Scientist: The target is a DUF4288 domain-containing protein: MAYYLVKAKAVPDKLDELKERLDEGEIYPMRPFGTALDYSLKNARQGEDGWIVWEEEDYCRPPLAMERAAVLDNYFTDLSVERVEEGEGWQQIKALPPLWKTQ

The starting design is an 81-residue minibinder: MSPREREIERLVRLVEKLINKLAKKYPDDFRLVVRFFEENEVTVEQFAGILKALAKEMMEDYDDADIKRMYALLKQIKALQ

Predicted complex (target, then binder):
Amino acid sequence: MAYYLVKAKAVPDKLDELKERLDEGEIYPMRPFGTALDYSLKNARQGEDGWIVWEEEDYCRPPLAMERAAVLDNYFTDLSVERVEEGEGWQQIKALPPLWKTQ
Amino acid sequence: MSPREREIERLVRLVEKLINKLAKKYPDDFRLVVRFFEENEVTVEQFAGILKALAKEMMEDYDDADIKRMYALLKQIKALQ
Repeated sequence: MAYYLVKAKAVPDKLDELKERLDEGEIYPMRPFGTALDYSLKNARQGEDGWIVWEEEDYCRPPLAMERAAVLDNYFTDLSVERVEEGEGWQQIKALPPLWKTQ
Repeated sequence: MSPREREIERLVRLVEKLINKLAKKYPDDFRLVVRFFEENEVTVEQFAGILKALAKEMMEDYDDADIKRMYALLKQIKALQ
């Protein structure tokens, strides 16, 4: 089990679709990563210069390979990861505003 | 090949037999993992980590001795690495 601080830019005009999929519960059942990815995307933060950031638990190499193939590459570009200890990523970004806020 | 490497190889073959059986019984649960293994060359470390995570989640929904056995075998593989 490894943990990553993830940083990526949204594909223009795709975030509303991602929000709908999260709200409809489409990601949560995606085995084996869906429970972790659902949590991470729901708690993602808006960083500087258009970056979106979250902590992700992952099991494979390269990191997030399954998640990217199934979900992330449809909604994000320029995705990068930094290895962290569990919770350190969330701690670093807790002061940033939530990605998902009242319109 | 060391005795440790031979044991890992034996355990991997046992897991592969279980995957063949379980993927037929639970095709939806295995769909993304099977597709990923078909499209990528995975290391033993990746194989064990991905399937252990899958088995752990499936055990919450199913009372199936083969899933429990797969999980136990994958724990043994991880312990030998």

How does it sit?

Colleague: Every structure and binding outcome here is a computed prediction, not a measurement. The binder uses its second and third helices. Its Asp29, Leu54, Glu57, Met58 and Asp61 surround target Arg31. Binder Leu32, Val33, Phe36, Ile50 and Ala53 cover a largely nonpolar surface including target Pro32, Phe33, Tyr59 and Met66, while binder Glu45 and Gln46 meet target Arg61.

Scientist: Binder Leu54 rests against target Arg31 and Pro32. Does L54H strengthen the binder's hold?

Colleague: No, predicted binding gets weaker, and the candidate has no reliable placement. A polar ring probably suits the nonpolar proline less well than leucine does.

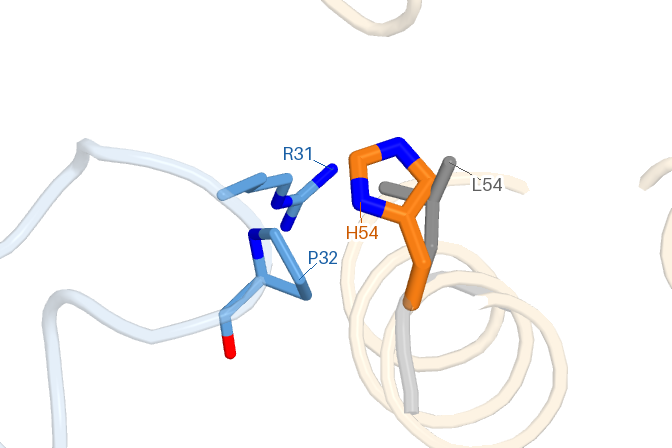
L54H is laid onto the earlier pose near target Arg31 and Pro32, with the old side chain gray, the new one orange and target residues blue. Only one of the repeated predictions is pictured each time, with dashes for its possible hydrogen bonds; the text follows the consensus of the predictions, so the two can differ.

Scientist: Binder Asp61 forms a salt bridge with target Arg31. Does D61L strengthen or weaken the complex?

Colleague: It weakens the modelled complex and leaves its arrangement uncertain. Leucine cannot pair with arginine's charge, which is the likely cost.

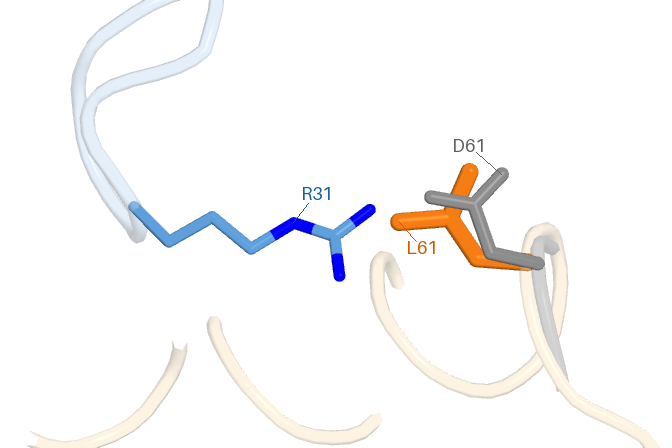
D61L is overlaid on the earlier pose beside target Arg31.

Scientist: On helix 2, binder Asp29 also pairs with target Arg31, and binder Val33 touches target Pro32. True or false: D29T with V33I makes a weaker binder.

Colleague: True, it is predicted to be weaker, with no dependable pose. Either the lost charge or the extra bulk could be responsible.

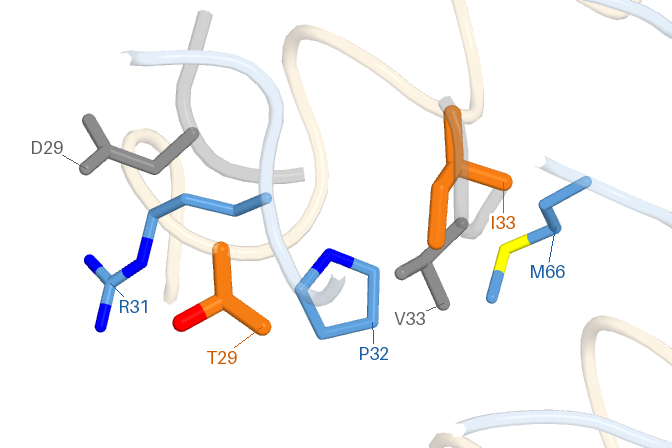
D29T and V33I appear with target Arg31, Pro32 and Met66.

Scientist: Binder Phe36 lies against target Ala65 and Met66, while binder Gly49 grazes target Tyr59. Where does F36V with G49M stand relative to the best design so far?

Colleague: Behind it in predicted binding, so the starting design stays. The pose is unresolved. Valine may leave a gap against the target helix, or methionine may crowd the loop.

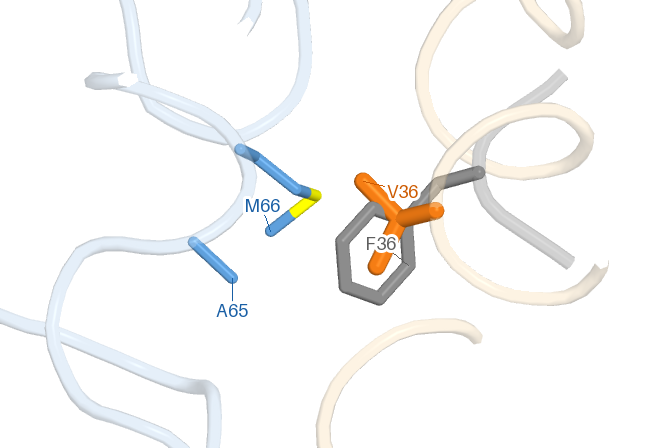
F36V is shown with target Ala65 and Met66.

Scientist: Binder Ile50 contacts target Cys60 and Met66. Does I50K strengthen the hold?

Colleague: No, predicted binding stays roughly where it was, and isoleucine remains. Lysine keeps those contacts, reaches target Pro32 and forms salt bridges with target Asp58 and Glu67. Binder Phe36 and Phe47 gain packing, but binder Gln46 and Met58 lose their arginine contacts, so gains and losses may cancel.

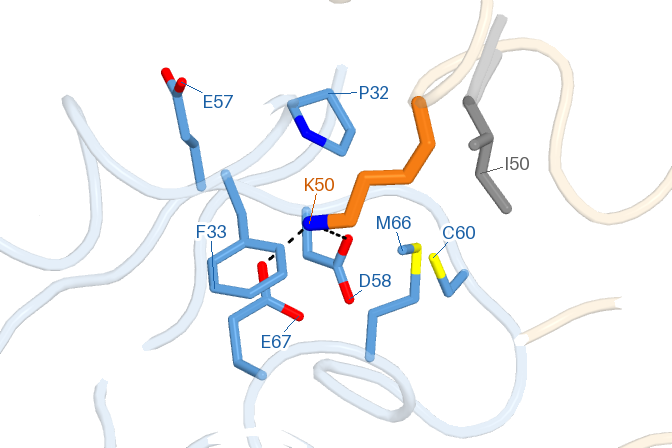
I50K is shown among target Pro32, Asp58, Cys60, Met66 and Glu67.

Scientist: Binder Gln46 leans on target Arg61 and hydrogen-bonds to its backbone. Does Q46N strengthen or weaken the complex?

Colleague: It greatly strengthens the predicted complex and is carried forward. Asparagine keeps both interactions, while binder Glu57 gains packing against target Arg31 and loses a hydrogen bond to target Thr35. The shorter amide may hold the backbone with less flexibility to give up, though the contacts hardly explain so large a gain.

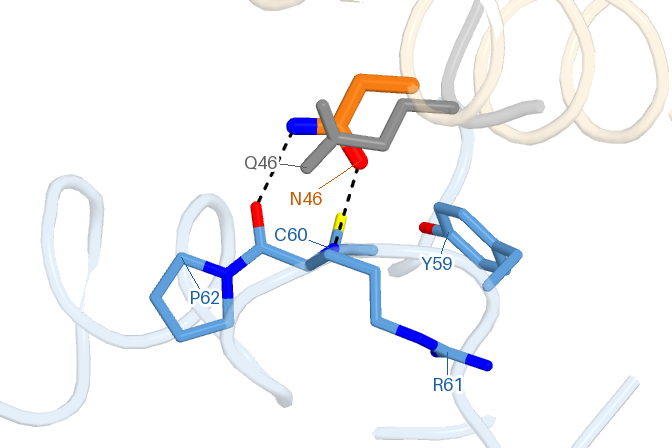
Q46N appears beside target Tyr59, Cys60, Arg61 and Pro62.

Scientist: Binder Ile50 now touches target Tyr59, Cys60 and Met66. True or false: I50L makes a weaker binder.

Colleague: True, predicted binding falls. Leucine touches the same residues, and binder Glu57 even gains interactions, so the contacts don't account for it. Perhaps leucine's branching fits less well.

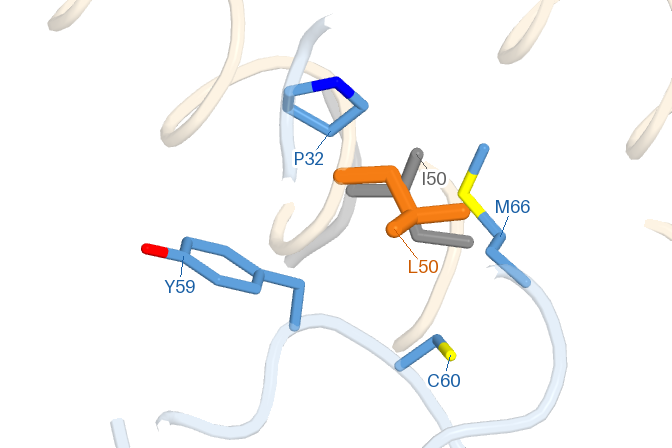
I50L is shown with target Pro32, Tyr59, Cys60 and Met66.

Scientist: Binder Gln76, on helix 4, has no lasting target contact. Where does Q76R stand against the best design so far?

Colleague: Level in predicted binding, and it isn't kept. Arginine finds no steady partner either, which probably explains that.

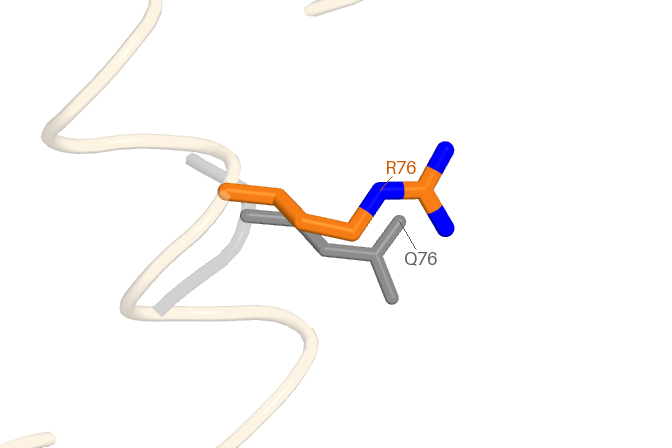
Q76R is shown with no target residue close enough to draw.

Scientist: Binder Ile19, on helix 1, is off the interface, while binder Glu45 lies against target Arg61 in a salt bridge. Does I19Y with E45Y strengthen the hold?

Colleague: Yes, predicted binding strengthens, and both mutations join Q46N. Binder Tyr19 stays off the interface, while Tyr45 lies against target Cys60 and Arg61. Binder Asn46 shifts its packing onto that cysteine, and Glu57 regains its salt bridge to target Arg31. A ring against arginine's flat charged group plausibly helps, but this candidate doesn't separate the two mutations.

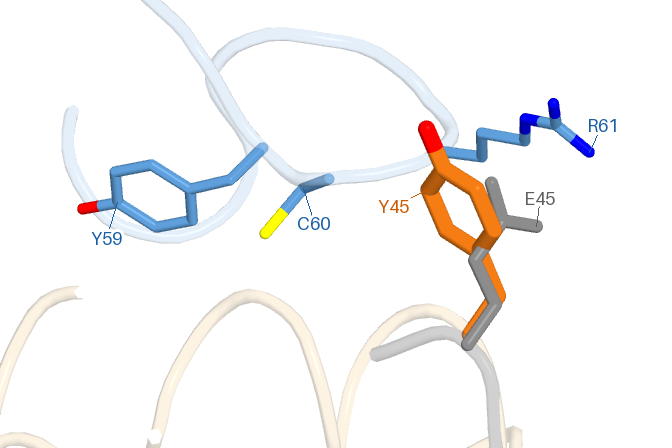
E45Y appears with target Tyr59, Cys60 and Arg61.

Scientist: Binder Met58 lies along target Arg31. Does M58Q strengthen or weaken the complex?

Colleague: It sharply weakens the predicted complex, and no trustworthy pose emerges. Glutamine is similar in length but polar, suggesting that the arginine's hydrocarbon stem needs a nonpolar neighbor.

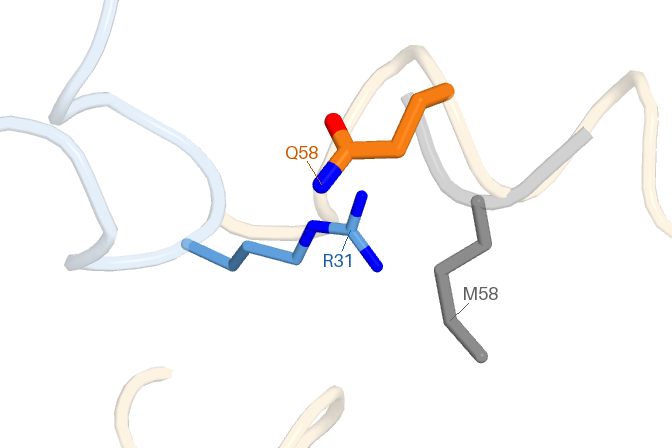
M58Q is laid onto the earlier pose beside target Arg31.

Scientist: True or false: I50Y with M58G, changing the side chain against target Tyr59, Cys60 and Met66 and the one along target Arg31, makes a weaker binder.

Colleague: True, it is predicted to be far weaker and cannot be placed reliably. Tyrosine may be too bulky, while glycine removes packing and may loosen helix 3. Either could dominate.

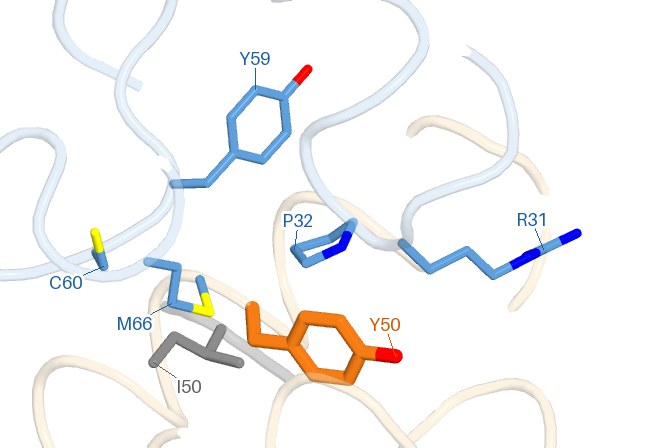
I50Y is shown among target Arg31, Pro32, Tyr59, Cys60 and Met66.

Scientist: Binder Gly49 only brushes target Tyr59, and binder Asp61 pairs with target Arg31. Where does G49W with D61Q stand?

Colleague: Far behind the best design so far in predicted binding. Tryptophan rests on the tyrosine, and glutamine turns the salt bridge into a hydrogen bond. Binder Ile50 loses target Tyr59, binder Leu54 loses target Pro32, and a backbone hydrogen bond between binder Glu57 and target Arg31 disappears. The ring may pry helix 3 away, and the lost charge may also matter.

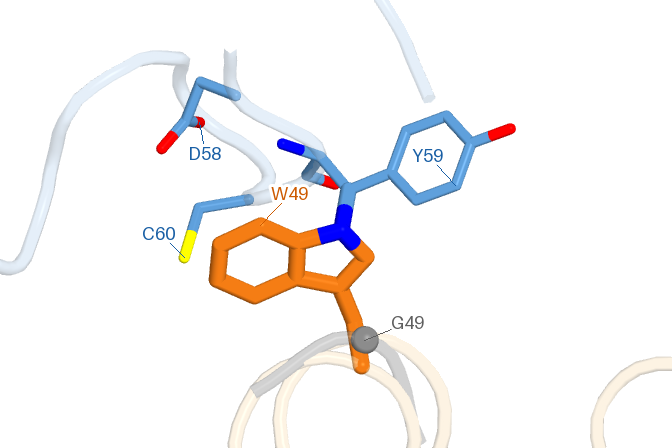
G49W appears beside target Asp58, Tyr59 and Cys60.

Scientist: Binder Asn20, on helix 1, has no consistent partner on the target. Does N20E strengthen the hold?

Colleague: No, predicted binding is about the same, so asparagine stays. Glutamate is also off the interface, where its charge presumably matters little.

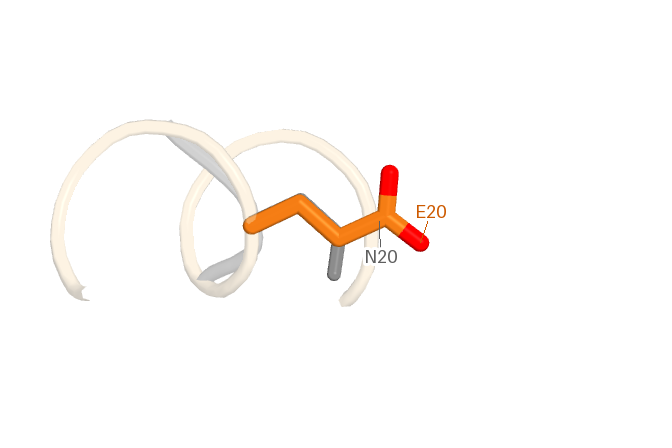
N20E is shown with no target residue within drawing distance.

Scientist: Binder Leu32 touches target Met30 and Phe33, and binder Tyr45 covers target Cys60 and Arg61. Does L32F with Y45T strengthen or weaken the complex?

Colleague: It weakens it in the prediction. Phenylalanine additionally reaches target Ala70, but threonine keeps only the arginine, and binder Asn46 loses the cysteine too. Removing the tyrosine ring may be the cost, though phenylalanine could contribute.

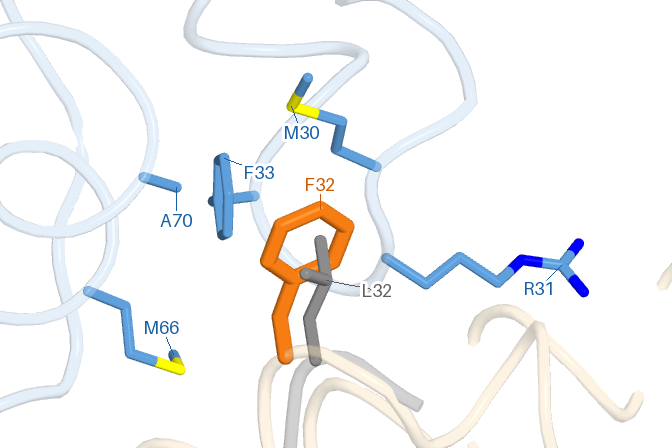
L32F is shown with target Met30, Arg31, Phe33, Met66 and Ala70.

Scientist: True or false: Y45W, replacing that same tyrosine on target Cys60 and Arg61, makes a weaker binder.

Colleague: False; predicted binding barely shifts, and tyrosine stays. Tryptophan contacts only the arginine, suggesting that a ring there matters more than touching the cysteine.

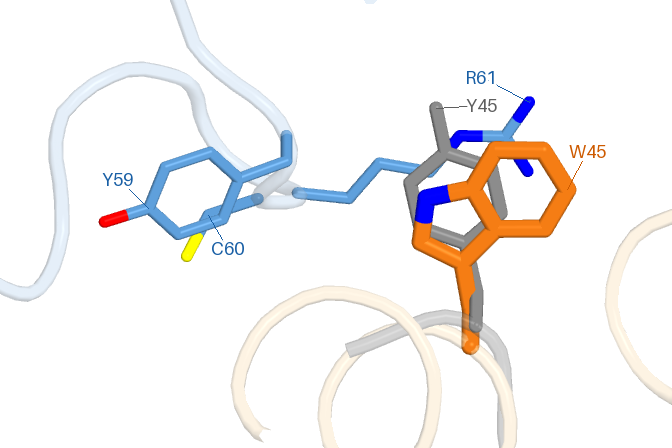
Y45W appears with target Tyr59, Cys60 and Arg61.

Scientist: Y45E replaces that tyrosine too, and A72S changes a binder helix 4 residue outside the interface. Where does a candidate with both stand?

Colleague: Behind the best design so far in predicted binding. Glutamate restores the salt bridge to target Arg61 but misses target Cys60, and serine finds no stable partner. The missing ring seems the likelier cause.

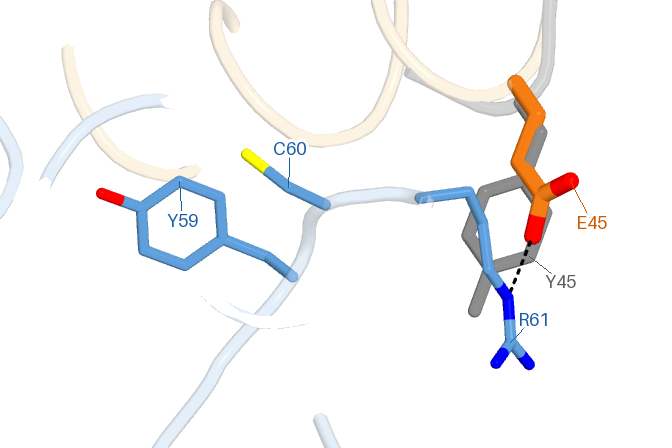
Y45E is shown beside target Tyr59, Cys60 and Arg61.

Scientist: Binder Pro3, on helix 1, is also outside the interface. Does P3E with that same Y45E strengthen the hold?

Colleague: No, predicted binding gets weaker. Binder Glu3 doesn't engage the target, and Glu45 again pairs with target Arg61. Two losses sharing Y45E point toward the ring outperforming the salt bridge, though neither isolates it.

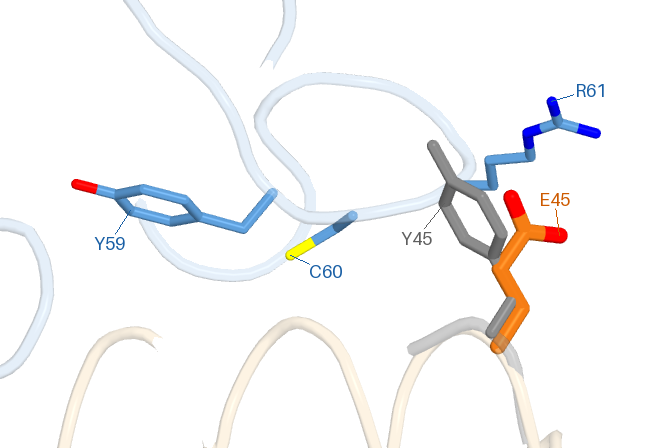
Y45E is drawn with target Tyr59, Cys60 and Arg61.

Scientist: Returning to binder Met58, against target Arg31, does M58E strengthen or weaken the complex?

Colleague: It greatly weakens the modelled complex, leaving no credible pose. As with glutamine, nonpolar packing is probably lost. Another acid near binder Glu57 and Asp61 may also bring repulsion.

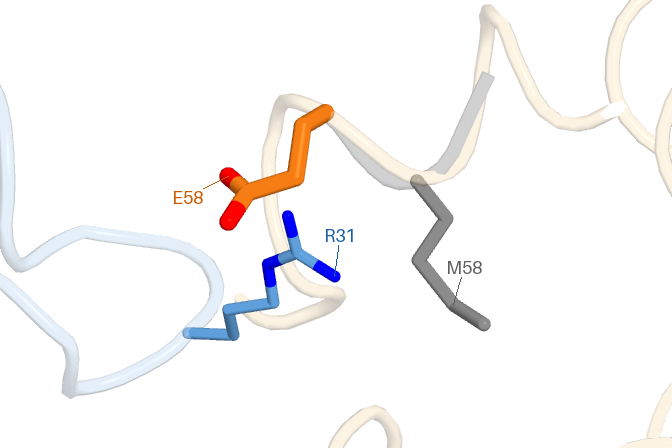
M58E is overlaid on the earlier pose next to target Arg31.

Scientist: Binder Val33 sits against target Pro32. True or false: V33F makes a weaker binder.

Colleague: True, predicted binding is far weaker. Phenylalanine loses the proline and only skims target Met66, probably because the ring cannot fit valine's space.

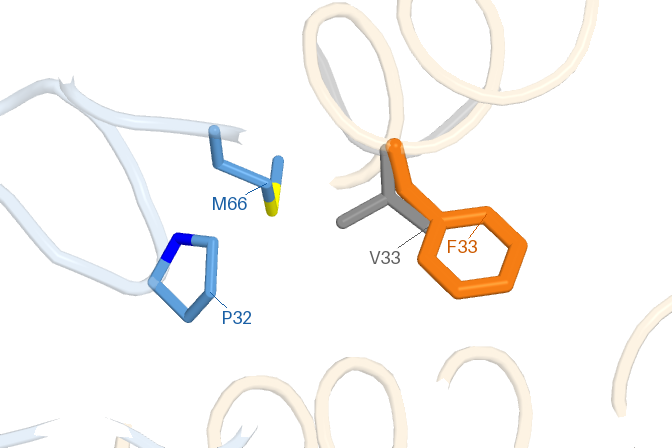
V33F is shown with target Pro32 and Met66.

Scientist: Which design is best overall?

Colleague: The one carrying I19Y, E45Y and Q46N, predicted to bind far better than the start and with a confidently modelled interface: MSPREREIERLVRLVEKLYNKLAKKYPDDFRLVVRFFEENEVTVYNFAGILKALAKEMMEDYDDADIKRMYALLKQIKALQ

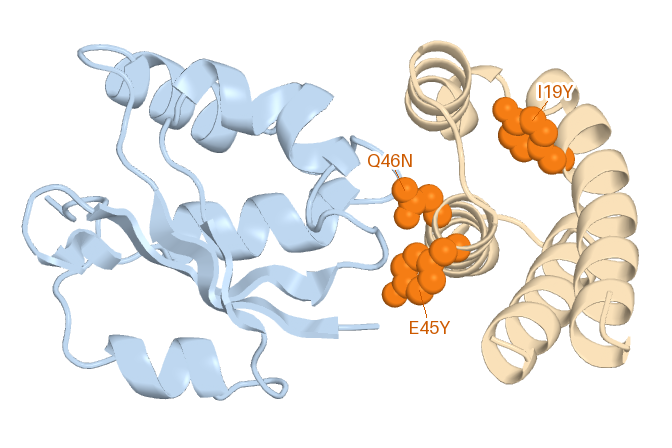
The final complex shows the target in pale blue and the binder in pale orange, with side chains that differ from the start as orange spheres.

Scientist: What does this target want from a binder?

Colleague: The predictions favor surrounding target Arg31 with both charge and nonpolar packing: acids at binder positions 29, 57 and 61, alongside Leu54 and Met58. At target Cys60 and Arg61, they favor binder Asn46, a short amide that bonds to the backbone, and apparently an aromatic ring at binder position 45.

Across the nonpolar surface between them, the favored design keeps binder Leu32, Phe36, Ile50 and the small Val33 and Ala53. Binder position 50 tolerates lysine, perhaps because it reaches target acids, but leucine does worse.

The predictions argue against polar replacements at binder positions 54 and 58, losing the acid at 61, and a bulky ring at 33. Large residues at 49 are suspect, though seen only in paired mutations, and single mutations outside the interface make little predicted difference.